The target was a plasmid stabilization protein from Methylococcaceae.

Target sequence: MTKPVRVRPLADTEIDALADYIARDNPHAALRFLEATQQTFDRIREQPGIGSRRYAHLPMLSGLRFWPVEGFEKHLVFYLERENHIDVLRVLHSARNVPMILLNEE

Starting minibinder sequence: MKKKISVEVLYEIASILEEWVNNGRGPRSLVKYLFDLWRRFKKRFVEENPEAKELVEKRDKEVKELEKKFN

Backbone model:
Amino acid sequence: MTKPVRVRPLADTEIDALADYIARDNPHAALRFLEATQQTFDRIREQPGIGSRRYAHLPMLSGLRFWPVEGFEKHLVFYLERENHIDVLRVLHSARNVPMILLNEE
Amino acid sequence: MKKKISVEVLYEIASILEEWVNNGRGPRSLVKYLFDLWRRFKKRFVEENPEAKELVEKRDKEVKELEKKFN
């Protein structure tokens, strides 16, 4: 019925680091973040078109959408809808230089 | 500096793992992270609460069974 989510290795690393960062001050909030992240992936699976296309004009980012982690709105899930799956490319804190990060390979 | 690990937080990790593994929820990487978090938080909790070691190790056996099922 819905497409599966595939999380790319870099996005996995970013989720882990964000969860670890949150857990240092508030372990309970880190668990909420992980649950909210999973719920946000479900929302994207159900409605892939809800994500903002703000950065889709940048080179090599055509089709890119993002949606905030619900309840953790400064954390953004960047994804592409593929034919058979949803490809989660990055999970980034919005205070970072998002355009630069998305275009940088290193 | 760091907040102490409460028994509630520790057991909540196990409950999330049980739900996600049994229902096939969450990407594998998130589930793997939660197993690692269980191990790290369990260690800290037992160090801070040695009297609870036996109880926590009983739950740990259940988590290990979930991990076998996941793998």
């Amino acid at each position: 019925m819905t497409k599966p989510v595939r999380v790319r290795p870099l996005a996995d690393t970013e989720i882990d680091a964000l969860a670890d960062y949150i857990a240092r001050d508030n372990p309970h909030a880190a668990l909420r973040f992980l649950e909210a992240t999973q719920q946000t992936f479900d929302r994207i699976r159900e409605q892939p078109g809800i994500g903002s296309r703000r950065y889709a004009h940048l080179p090599m980012l055509s089709g890119l959408r993002f949606w905030p982690v619900e309840g953790f709105e400064k954390h953004l899930v960047f994804y592409l809808e593929r034919e058979n799956h949803i490809d989660v490319l990055r999970v980034l804190h919005s205070a970072r230089n998002v355009p630069m990060i998305l275009l940088n390979e290193e | 500096m760091k907040k102490k690990i409460s028994v509630e937080v520790l057991y909540e990790i196990a409950s999330i793992l049980e739900e996600w593994v049994n229902n096939g929820r969450g990407p594998r990487s998130l589930v793997k992270y939660l197993f690692d978090l269980w191990r790290r938080f369990k260690k800290r909790f037992v160090e801070e609460n040695p009297e609870a070691k036996e109880l926590v190790e009983k739950r740990d056996k259940e988590v290990k069974e979930l991990e076998k099922k996941f793998n």

Every structure and outcome described here was computed, not measured, so any statement about binding is a prediction.

The first candidate, V9A, ranked about level with the starting sequence, which remained the working design. In the binder's first helix, V9 had rested against target P27 and H28. Alanine met target D25 and P27 instead, and the binder sat in a different pose. The smaller side chain seemed tolerable but brought no advantage.

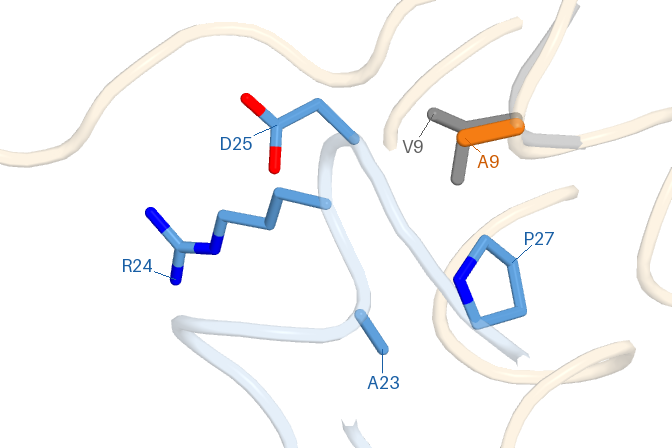
V9A near target A23, R24, D25 and P27, with the old binder laid onto the new pose, the old side chain gray, the new one orange and target residues blue. Dashes in these pictures mark polar contacts in a single prediction; the text goes by what most predictions agree on, which may be fewer bonds.

K2M/L37A ranked far lower, and the binder could no longer be placed reliably on the target. K2, in the N-terminal loop, had made no consistent contact, and L37, in the second helix, had only grazed target L31. Those contacts did little to explain the drop. The leucine may have supported the binder's own fold, but neither substitution was tested alone.

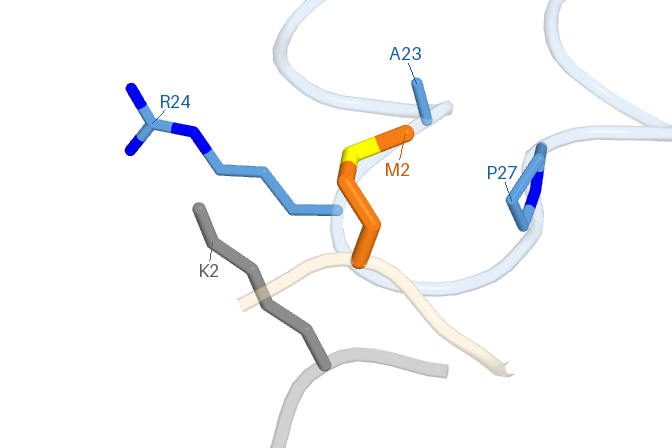
K2M with target A23, R24 and P27.

I16Y also ranked far lower. The first-helix isoleucine had lain against target E35, whereas the tyrosine variant yielded no dependable complex. A long, rigid aromatic side chain was probably too much for the space between the two helical surfaces.

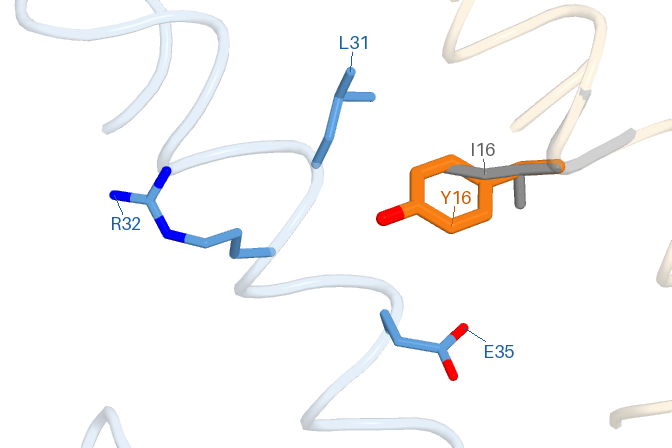
I16Y beside target L31, R32 and E35.

With I13N, the design ranked lower. I13, also in the first helix, had made a hydrophobic contact with target L31. Asparagine kept no lasting contact with the target, and the salt bridge from binder E12 to target R32 disappeared too. A polar amide was likely a poor partner for the leucine.

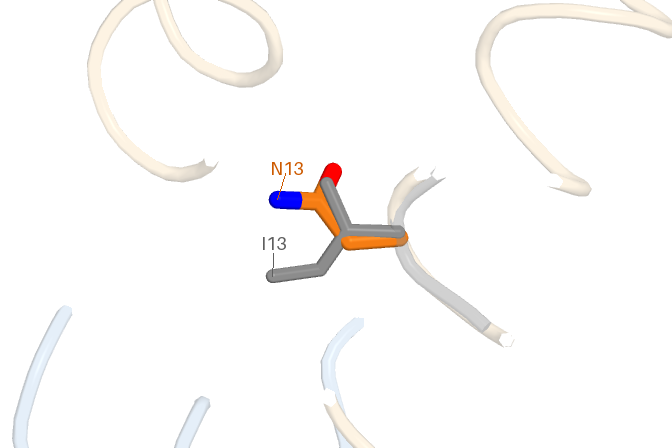
I13N, with the old binder laid onto the new pose and no target residue close enough to be drawn.

L34F ranked far below the working design. In the binder's second helix, L34 had nestled against the target's own L34, but with phenylalanine the binding mode became uncertain. Both side chains are hydrophobic, so the trouble was presumably the size or flat shape of the ring.

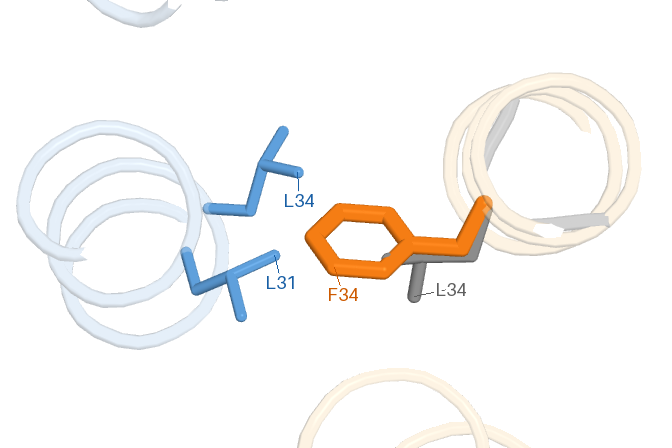
L34F near target L31 and L34, with the variant laid onto the earlier design's pose.

The candidate I13K/P27G ranked far lower, with no trustworthy placement. Binder I13 had touched target L31, and binder P27, in the loop between the first two helices, had touched target V7 and F41. Lysine brought charge to a nonpolar contact, while glycine removed a side chain and made the loop more flexible. Either could have been responsible.

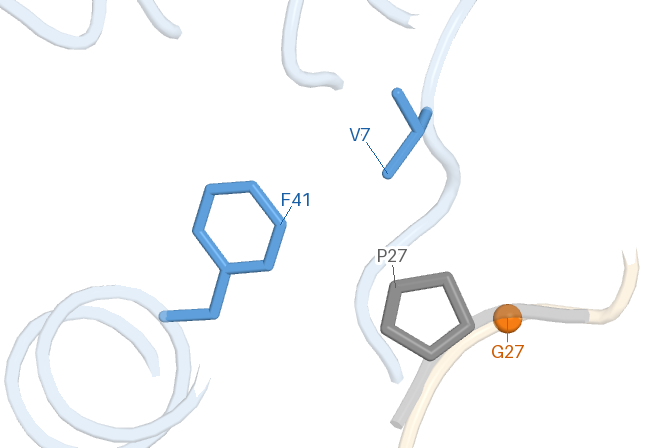
P27G near target V7 and F41, with the variant laid onto the earlier design's pose.

L30R/Y33G ranked much lower and likewise gave no convincing complex. Both positions lay in the second helix. L30 had fitted against target I15 and Q38. Y33 had spread across target D16, A19, D20 and L34, hydrogen bonding to both the side chain and backbone of D20. Charging the first site while stripping the second probably disrupted the middle of the interface, though the effects could not be separated.

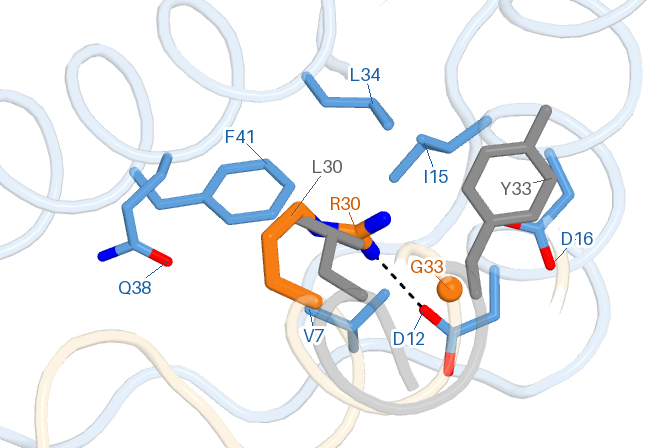
L30R/Y33G with target V7, D12, I15, D16, L34, Q38 and F41.

For E12Y/R40N, the ranking was again far lower, and the pose was unresolved. In the first helix, E12 had touched target L31 and formed a salt bridge with target R32, despite lying near the like-charged target E35. In the second, R40 had paired with target D20. Neutral replacements could sustain neither salt bridge, a plausible cause of the decline.

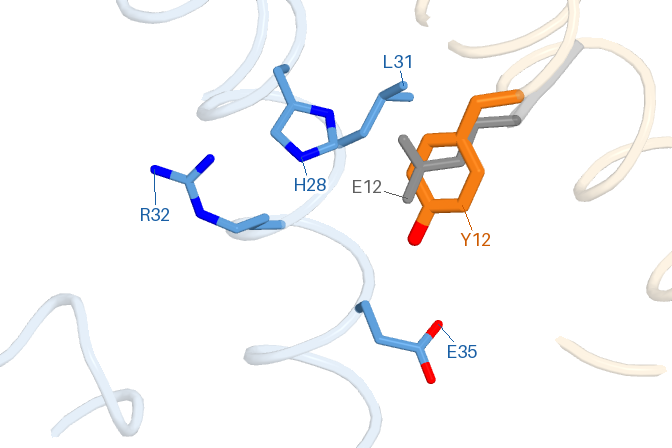
E12Y among target H28, L31, R32 and E35.

K2D/E12K ranked far lower as well, leaving the binder's position in doubt. Lysine at position 12 might have complemented target E35, but it would also have faced its own charge in target R32, the glutamate's former partner. K2 had no regular contact to lose, although reversing its charge could still have mattered.

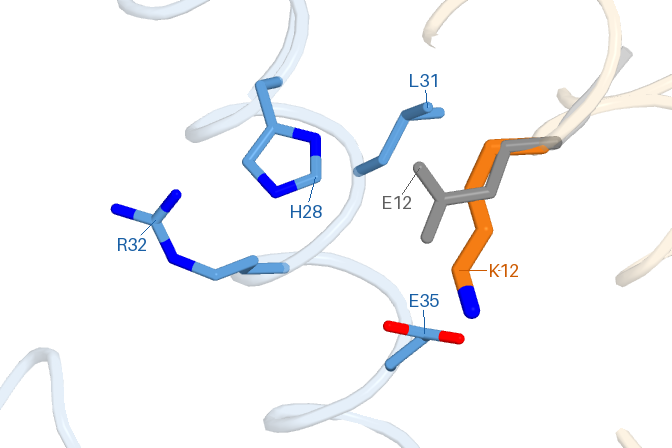
E12K among target H28, L31, R32 and E35.

K2F/S29D ranked well below the working design and produced no reliable pose. S29, early in the second helix, had sat against target D12 and hydrogen bonded to it. Aspartate there would have set one carboxylate against another. That repulsion was a reasonable explanation, though the phenylalanine in the N-terminal loop could not be excluded.

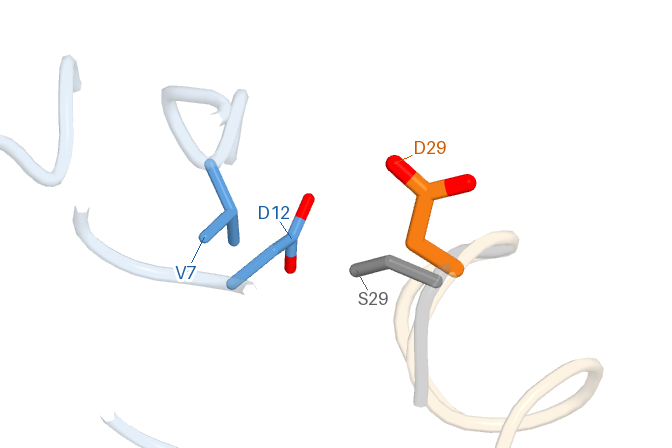
S29D near target V7 and D12.

E12P/R25E ranked far lower, again without a settled complex. Binder R25, in the loop after the first helix, had hydrogen bonded to target Q38 and formed a salt bridge with target D42, which glutamate would be expected to repel. Proline at position 12 removed the partner of target R32 and may also have distorted the helix.

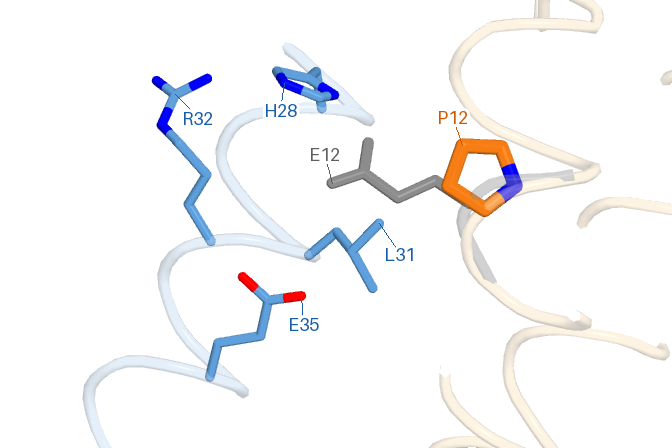
E12P with target H28, L31, R32 and E35.

V9M ranked far lower. Methionine touched target P27 and H28, just as valine had, so the contacts offered no explanation. Since alanine had been tolerated here, the site may have had little room for a longer side chain.

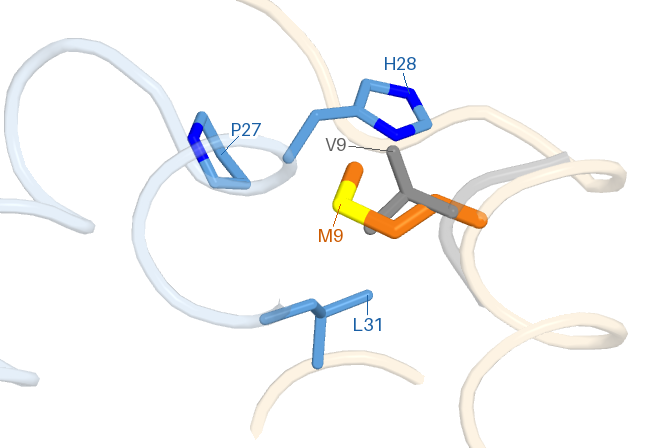
V9M beside target P27, H28 and L31.

P27Q ranked far higher and became the working design. The loop proline had touched target V7 and F41. Glutamine kept those contacts, reached target V5 and hydrogen bonded through its backbone to target Q38. Elsewhere, binder I16 gained a contact with target L31. The longer side chain probably suited the reach to the target's strand, and replacing proline also made a backbone NH available for hydrogen bonding.

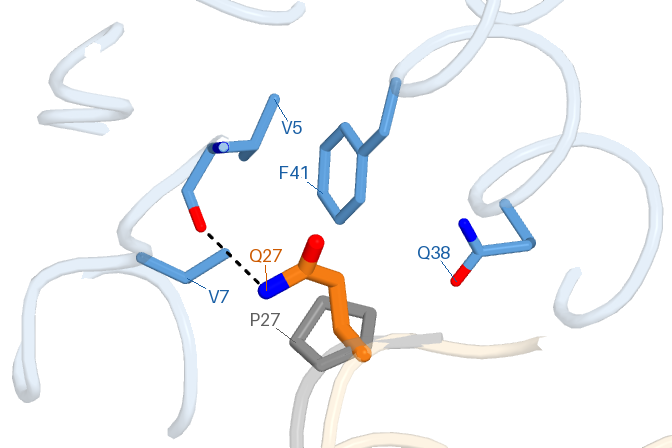
P27Q with target V5, V7, Q38 and F41.

Added to that design, I13V/F41W ranked higher, and both substitutions were carried forward. Valine preserved the hydrophobic contact from position 13 to target L31. In the second helix, binder F41 had touched target P27, and tryptophan extended that contact to target L31. Binder I5 also picked up a contact with target P27, while binder Y33 lost its hydrogen bond to the backbone of target D20. The larger ring and smaller valine may have shared the space around the leucine well, but neither could be credited alone.

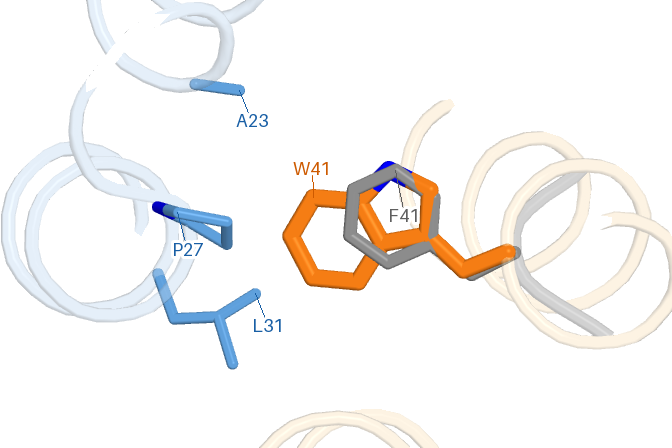
F41W near target A23, P27 and L31.

K3A/E19R ranked about the same as the working design and was not kept. Like lysine, alanine at position 3 of the N-terminal loop touched target D25 and P27, and it added a hydrogen bond between its backbone and that of target R24. In the first helix, E19 had lacked a stable partner, whereas arginine formed a salt bridge with target E35. The new polar contacts brought no net gain, perhaps because they competed with water.

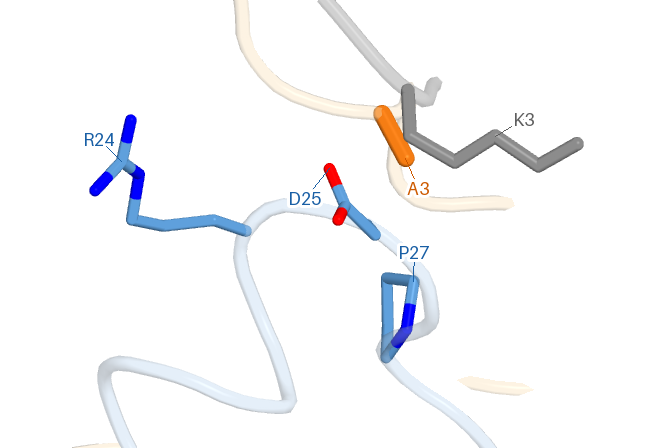
K3A beside target R24, D25 and P27.

I16D/S29L ranked far lower, and no credible pose emerged. Binder I16 had lain against target L31 and E35, so aspartate introduced a negative charge beside both a nonpolar residue and an acid. Leucine at position 29 was bulkier than serine and could not reproduce its hydrogen bond to target D12. Either mismatch might have sufficed.

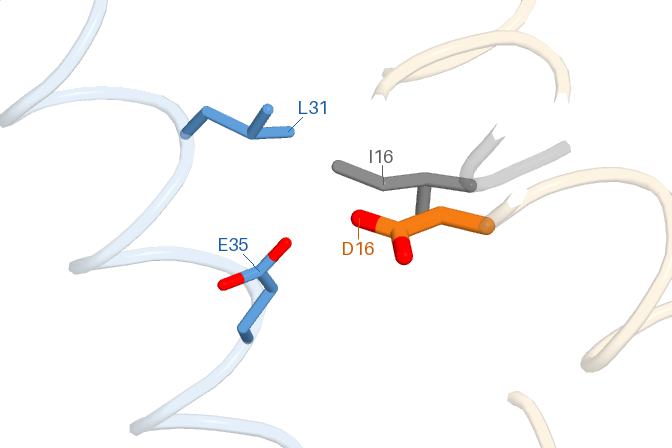
I16D beside target L31 and E35.

I16T/S29G left the ranking essentially unchanged, and the working design stayed as it was. Threonine exchanged the isoleucine's contacts with target L31 and E35 for a hydrogen bond to E35. Glycine gave up the serine's hydrogen bond and only brushed target D12, and binder W41 lost contact with target L31. Small, uncharged residues thus seemed acceptable at both sites, at least together, and the serine's bond was apparently not essential.

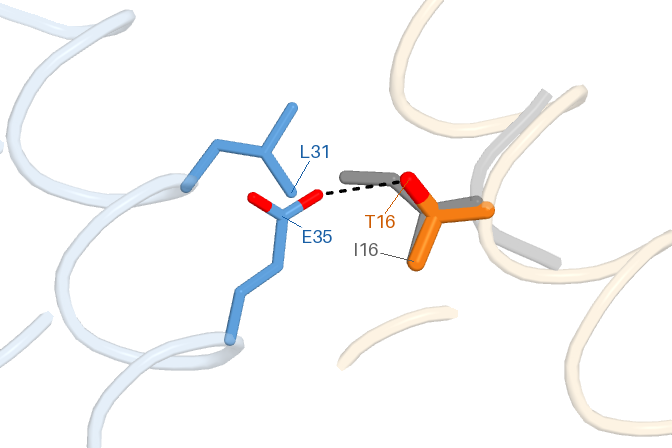
I16T beside target L31 and E35.

The best design overall was I13V/P27Q/F41W, which ranked far higher than the start and had a confidently predicted interface. In its model, binder Q27 also hydrogen bonded to the backbone of target V5, and binder E12 hydrogen bonded to target H28 rather than pairing with target R32.

Final sequence: MKKKISVEVLYEVASILEEWVNNGRGQRSLVKYLFDLWRRWKKRFVEENPEAKELVEKRDKEVKELEKKFN

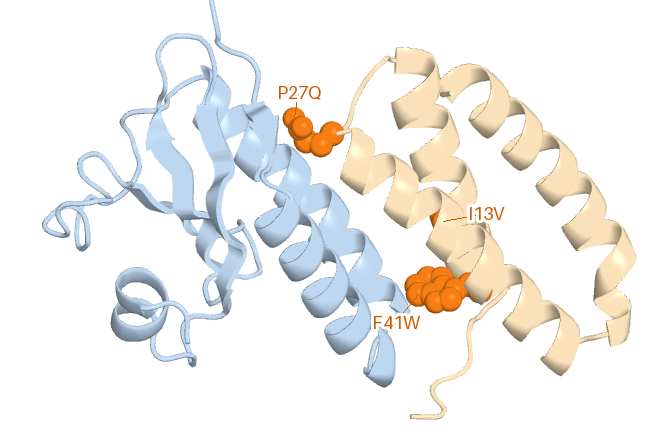
The whole final complex, with the target pale blue, the binder pale orange and the side chains that differ from the start shown as orange spheres.

For this target, the predictions favored closely fitted nonpolar contacts bordered by complementary polar groups. The clearest preference was for glutamine at binder position 27, against target V5, V7, Q38 and F41. Target P27 and L31 were best covered by a compact residue at binder position 9 and the pairing of V13 with W41. Along the second helix, the favored design retained L30 against target I15, Q38 and F41, Y33 across target D16, A19 and D20, and leucine against target L34. Binder R25 and R40 complemented target D42 and D20, and E12 stayed beside target H28, although these three were only ever changed alongside other residues.

The predictions disfavored methionine at binder position 9, asparagine at 13 and the aromatic replacements tried at 16 and 34. Less directly, they argued against placing acids opposite target D12, E35 or D42, or adding bulk at binder position 29. Additional polar contacts at the edge of the interface did not necessarily raise the ranking.